The binder covered a strand near the N-terminus of a possible outer membrane protein from Glaesserella parasuis, together with a largely hydrophobic helical face beside it.

Target sequence: MPTYIHFKKSDEYYSIISKINIPLYNIVFNTGGKIQGKQFNMLNYQDIRNGKTYAKAEVKGTVIQYGKVVEPLKQEILTLPTFDLFSIAFQLSYYGVLPYNFQTTNGKKTLST

Starting minibinder, 63 residues: MKLLTQTIRIEFEDDDGGDTYEVEYDFKKGKVKVNDGKNSRAKRLAKAAKFIFELYKEIIDDI

In silico complex, binder last:
């Protein structure tokens, strides 16, 4: 099954679309954020299953809001650089480093290092 | 569905234009291969791609 990832960087912003097609099951990951210095800072992330958002994470100001869409979204104060897994991969591809402390998210959970 | 190897086609679009890489992952051996990627970005992407493939495998195995 071919998997497709499109990375786009323009000015200070980046976006990543990843698509997985398996029989009768479509998964799309959609990430966008801002580049500051040598760091990709995620602002939005969606896990889309069969055309419907399954989970998401959004950064607004100093907070991150996230969770499965069938549940009330969680909200936490954003105190560290935050990455989804695709932002991590391209951070490493472009800059070869990660911040010493950071948070990760898969849309369902957000974890600090 | 059975995954022995998986190819990811990665397209980059940035201020210098577009590049395309093919990254292949062998789930049995846990190895990543990048076709025609010699620059430092492609090499670092190959190392990082393993985490993406393992995530994909986990999702597919779960549902």
């Amino acid at each position: 099954m071919p998997t497709y990832i499109h990375f786009k960087k323009s000015d200070e912003y980046y976006s990543i679309i990843s698509k997985i097609n398996i029989p009768l099951y479509n998964i799309v990951f959609n990430t966008g954020g801002k580049i500051q210095g040598k760091q990709f800072n995620m602002l939005n992330y969606q896990d889309i299953r069969n055309g419907k958002t399954y989970a998401k994470a959004e950064v607004k100001g100093t907070v991150i809001q996230y969770g499965k869409v069938v549940e009330p979204l969680k909200q936490e104060i954003l105190t560290l650089p935050t990455f989804d897994l695709f932002s991590i991969a391209f951070q490493l591809s472009y800059y070869g480093v990660l911040p010493y402390n950071f948070q990760t998210t898969n849309g369902k959970k957000t974890l600090s290092t | 569905m059975k995954l022995l190897t998986q190819t990811i086609r990665i397209e980059f679009e940035d201020d210098d234009g577009g590049d395309t890489y093919e990254v292949e992952y062998d789930f049995k051996k846990g190895k990543v291969k990048v076709n025609d990627g010699k620059n430092s970005r492609a090499k670092r992407l190959a190392k990082a791609a393993k985490f993406i493939f393992e995530l994909y495998k986990e999702i597919i195995d779960d549902i």

The binder's first strand paired with target T3 to K9, while its helix lay across target L85 to Y94 and reached toward I20, Y25 and F29. All structures and changes in binding described here were computed, not measured.

## Candidate 1

The variant with D15->E and Y56->N was predicted to gain affinity. In the binder's loop, the longer E15 formed a salt bridge with target K9 and a hydrogen bond to the D11 backbone, where aspartate had only grazed. In the helix, N56 gave up tyrosine's hydrogen bond to target S18 and most of its packing on T3, I20, F29 and F86. The loop's gain may have outweighed this loss. Both substitutions entered the working design.

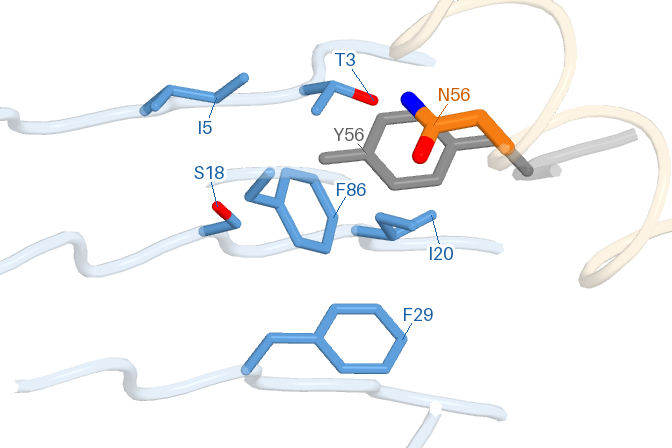
Binder Y56->N near target T3, I20, F29 and F86, with the old side chain gray, the new one orange and target residues blue. Throughout, dashed lines are the polar contacts of just the one model drawn; the text goes by what most predictions agree on, which may be fewer bonds.

## Candidate 2

L3->Y with R44->N made the binder bind worse in the prediction. Loop residue L3 had only brushed target M1, and tyrosine found no lasting partner. In the helix, N44 kept arginine's contacts with target S93. Binder I60 left target I20, but the cause of the decline was unclear, and the pair was dropped.

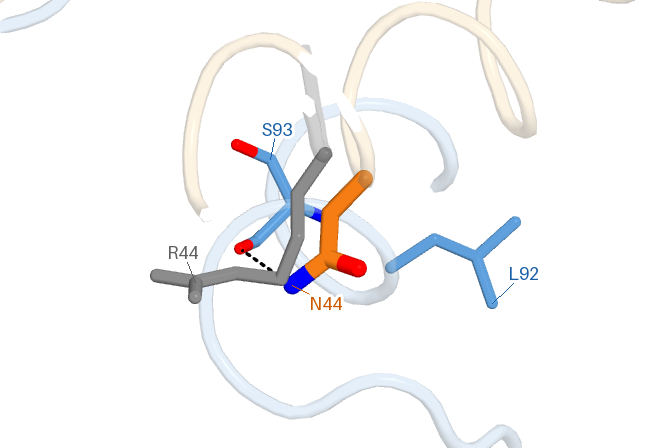
Binder R44->N beside target L92 and S93.

## Candidate 3

E11->K greatly boosted predicted affinity. This strand position kept its backbone hydrogen bonds to target I5 and F7 and its packing on H6, but lost its contacts with Y4. Elsewhere, binder T7 and R9 settled against target P2, and binder D14 formed a salt bridge with target K9. Since lysine gained no partner itself, the benefit may have been indirect, perhaps from easing repulsion among the strand's many acidic residues. K11 joined the working design.

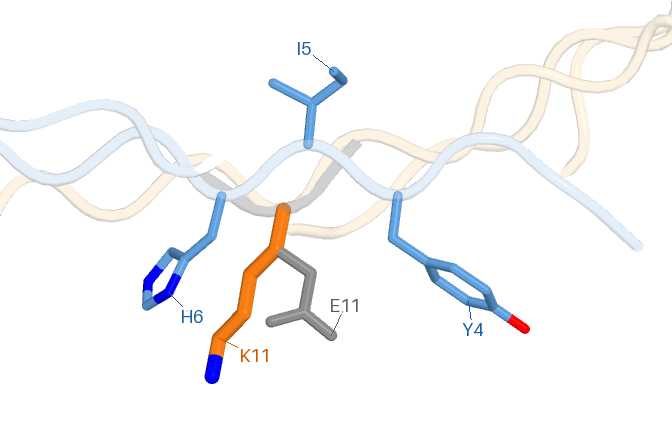
Binder E11->K beside target Y4, I5 and H6.

## Candidate 4

Carrying T5->S, I10->L and L45->G, the binder was severely impaired in modelled binding. Loop residue 5 lost its packing on target M1, and both strand residue 10 and helix residue 45 lost target F90. Glycine has no side chain to cover an aromatic ring and tends to destabilize helices, making it a plausible, though unisolated, cause. None was kept.

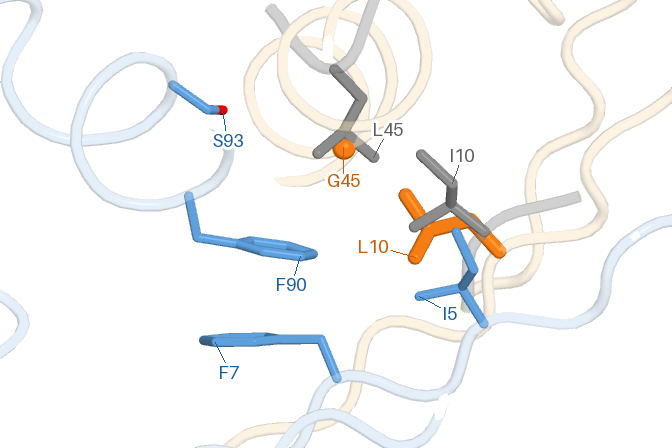
Binder I10->L and L45->G near target I5, F7, F90 and S93.

## Candidate 5

The F51->L variant was expected to lose affinity. From the binder's helix, phenylalanine had spanned target L85, I88 and A89, whereas leucine touched A89 and L92. Neighbouring helix contacts with target F86 and F90 also lapsed. The broad ring probably covered this hydrophobic patch better, and it stayed.

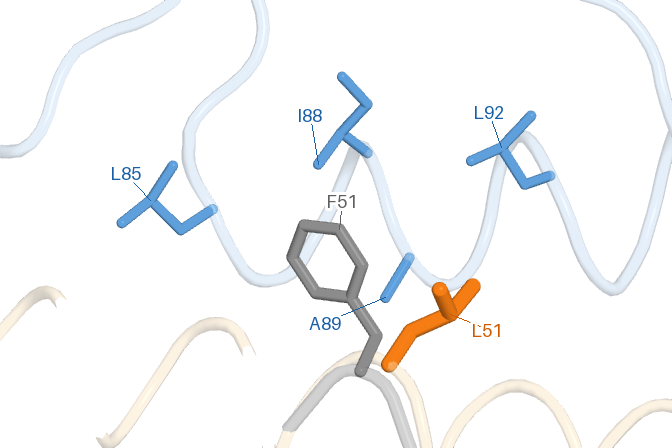
Binder F51->L against target L85, I88, A89 and L92.

## Candidate 6

T5->N, I10->L and G17->T together left predicted binding about the same. N5 lost threonine's contact with target M1, and loop position 17 had no steady partner before or after. This time L10 held both target I5 and F90, suggesting that leucine could be tolerated there. The working design was unchanged.

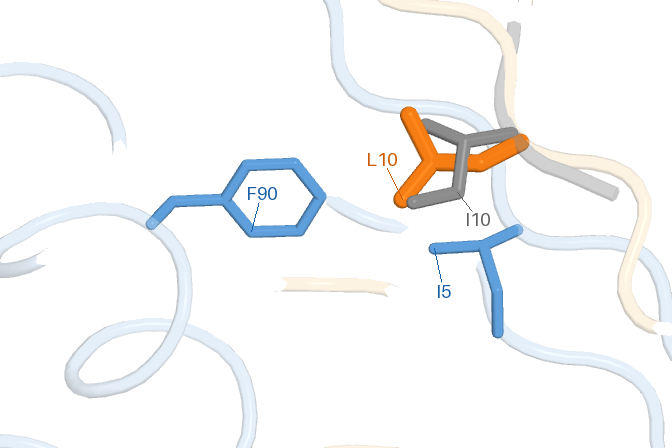
Binder I10->L against target I5 and F90.

## Candidate 7

K11->I, D16->N and I63->Y badly compromised computed affinity. I11 preserved the strand pairing and the packing on target H6. Loop residue N16, however, lost aspartate's contacts with target S10 and the D11 backbone, and the terminal Y63 kept target Y25 but lost I27. Loosening at both ends of the interface may have contributed, and the set was discarded.

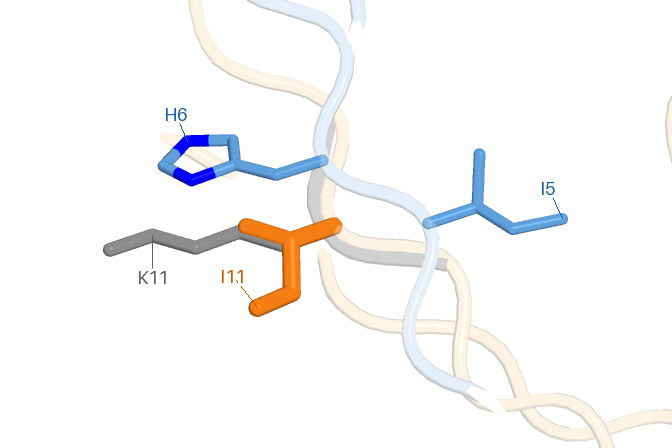
Binder K11->I beside target I5 and H6.

## Candidate 8

With I10->W, the binder was greatly impaired in predicted binding. Tryptophan touched the same target residues, I5 and F90, but binder T7 and R9 lost target P2, and R9 also lost Y4. The large indole may have crowded the space between the target's strand and helix, displacing the binder's strand. Isoleucine was retained.

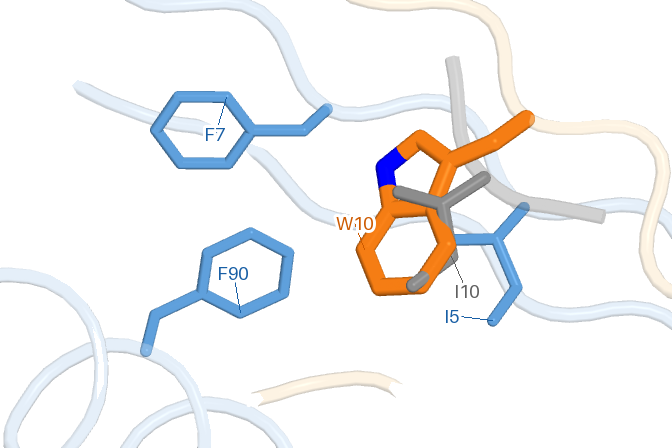
Binder I10->W among target I5, F7 and F90.

## Candidate 9

The variant combining K11->F, A48->E and I52->D was predicted to lose much of its affinity and was rejected. Its placement was too uncertain for new contacts to be read. K11 had rested on target H6, while helix residues A48 and I52 had together covered target I5, F86, A89 and F90. Burying two carboxylates against that nonpolar surface would probably be costly.

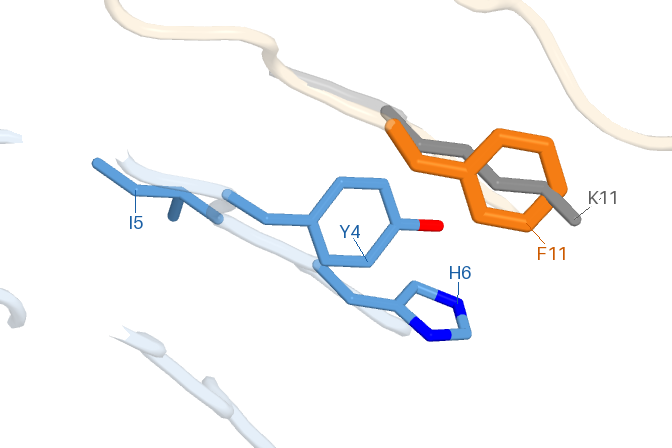
Binder K11->F with target Y4, I5 and H6.

## Candidate 10

T7->P, E15->D and L45->M made the modelled binding far worse. P7 kept its contacts with target P2 and T3, and M45 kept target F90 while adding S93. D15 retained a salt bridge to target K8 but lost the hydrogen bond to S10. These modest changes did not explain so large a decline, although proline generally suits strands poorly. All were dropped.

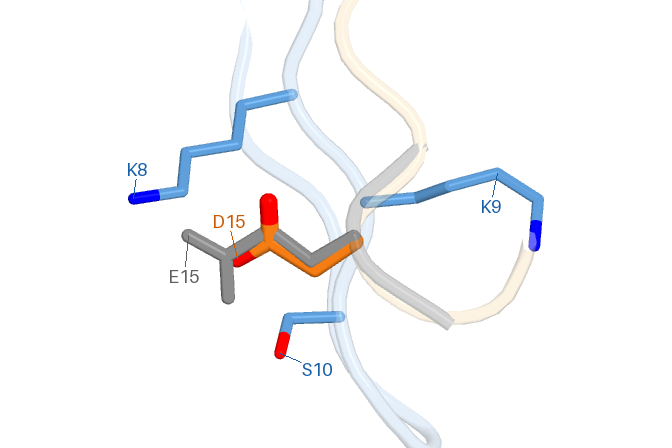
Binder E15->D beside target K8, K9 and S10.

## Candidate 11

I8->M compromised predicted affinity. In the strand, methionine kept isoleucine's packing on target T3 and added I5, while binder K47 lost target S93. The contacts offered no clear explanation, and the working design kept I8.

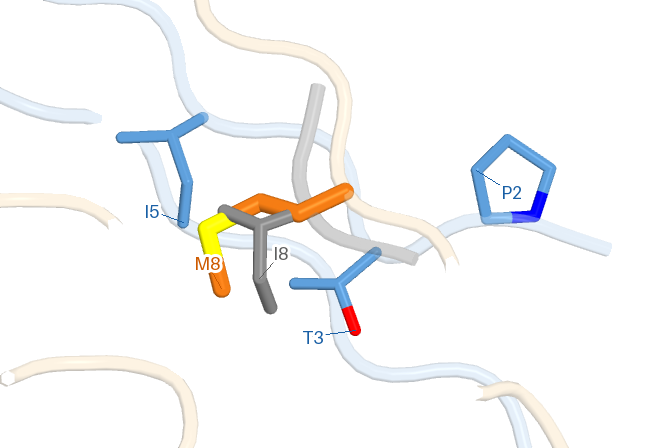
Binder I8->M near target P2, T3 and I5.

## Candidate 12

Carrying Q6->Y and I10->L, the binder was strongly impaired in computed binding. Y6 packed on and hydrogen-bonded to target T3, where the loop glutamine had lacked a steady partner. However, L10 lost target F90, and binder T7 and R9 lost target P2. Since leucine had been tolerated earlier, tyrosine may have shifted the strand, alone or in combination. Neither was kept.

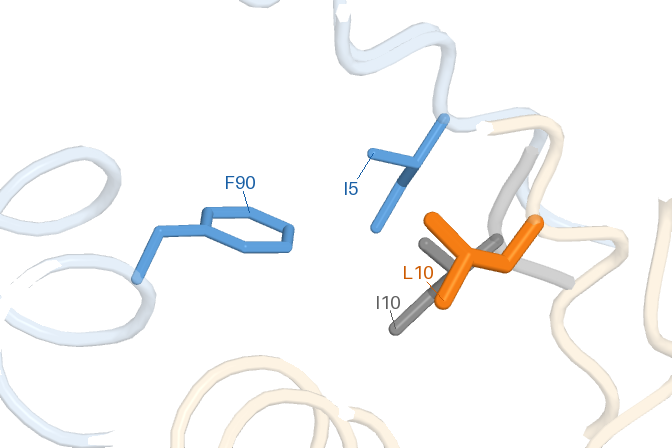
Binder I10->L with target I5 and F90.

## Candidate 13

The variant with T7->V, D14->E and F51->Q was expected to lose affinity heavily. V7 kept threonine's contacts. At the strand's end, E14 traded the salt bridge with target K9 for a hydrogen bond to Y94, while the polar Q51 kept only target A89, abandoning L85 and I88. Either loss could have mattered, and the set was rejected.

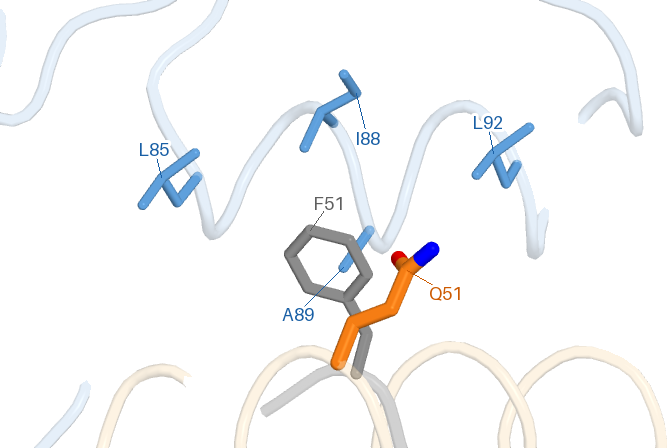
Binder F51->Q near target L85, I88, A89 and L92.

## Candidate 14

F12->W, R44->K and I60->F made the binder bind far worse in the prediction. Strand residue W12 added target F90 and S93 to phenylalanine's partners, F7 and Y94. In the helix, K44 stayed on target S93 and F60 on I22. Binder D14 lost its salt bridge to target K9, though E15 gained one. The added bulk perhaps disturbed the fit, and none was retained.

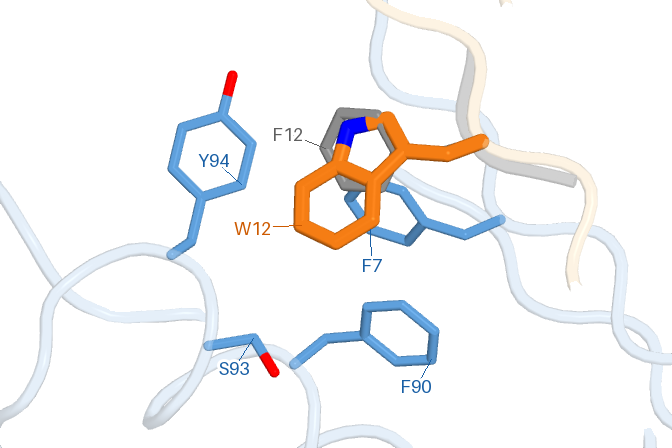
Binder F12->W among target F7, F90, S93 and Y94.

## Candidate 15

D16->K, F51->R and N56->F sharply compromised modelled affinity. K16 lost the loop's hold on target S10 and the D11 backbone. R51 left target L85 and I88 for L92 and S93. F56 packed on target T3, I5, I20 and F86, but lost asparagine's hydrogen bond to T3. The extra packing apparently could not offset the losses, and all were discarded.

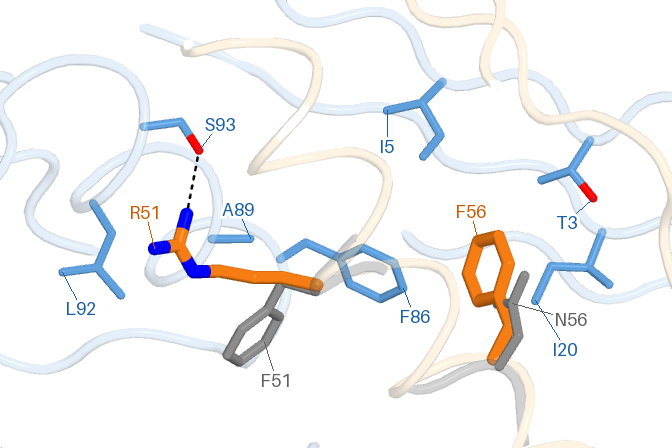
Binder N56->F and F51->R near target T3, I20, F86, A89 and L92.

## Candidate 16

With M1->F, I8->M and I63->L, the binder was improved in predicted binding. The N-terminal residue had no steady target contact in either form, and L63 kept isoleucine's packing on target Y25 and I27. M8 again added target I5, and binder I52 gained target F90. Because I8->M alone had been unfavourable, the gain presumably depended on the terminal substitutions or on the combination. All three were kept.

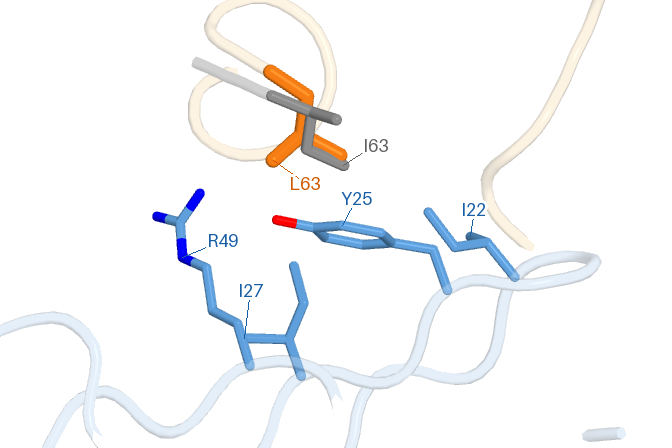
Binder I63->L near target I22, Y25, I27 and R49.

## What the predictions favored

Candidate 16 was the best design overall, with a confidently modelled interface and far better predicted binding than the start. It carried M1->F, I8->M, E11->K, D15->E, Y56->N and I63->L.

Final sequence: FKLLTQTMRIKFEDEDGGDTYEVEYDFKKGKVKVNDGKNSRAKRLAKAAKFIFELNKEIIDDL

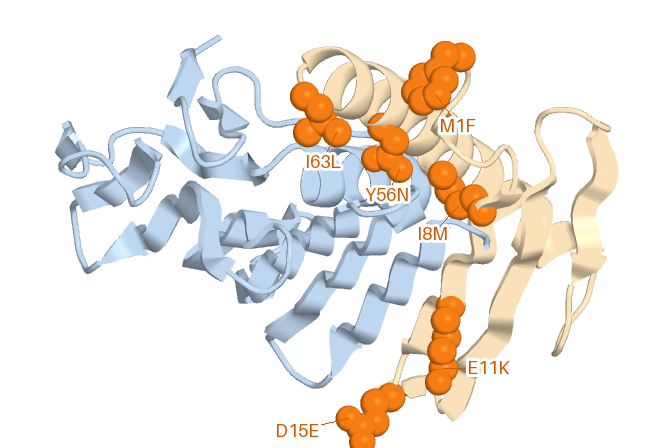
The final complex, with the target pale blue, the binder pale orange and side chains that differ from the start as orange spheres.

The predictions favored a binder strand paired with target T3 to K9, with a medium aliphatic side chain at binder position 10 against target I5 and F90, and lysine rather than glutamate at 11. The best design also placed F12 on target F7 and Y94, and acidic residues at 14 to 16 along target K9 and S10.

On the binder's helix, the predictions favored phenylalanine at 51. Nonpolar A48, I52 and L55 helped cover target L85 to F90, and aliphatic residues at 59, 60 and 63 met target F29, I22, Y25 and I27.

The clearest things to avoid were tryptophan at binder position 10 and leucine at 51. Glycine at 45, polar or charged residues at 48, 51 and 52, and replacement of D16 also appeared unfavourable, but only in combinations. Added contacts alone did not guarantee better predicted binding.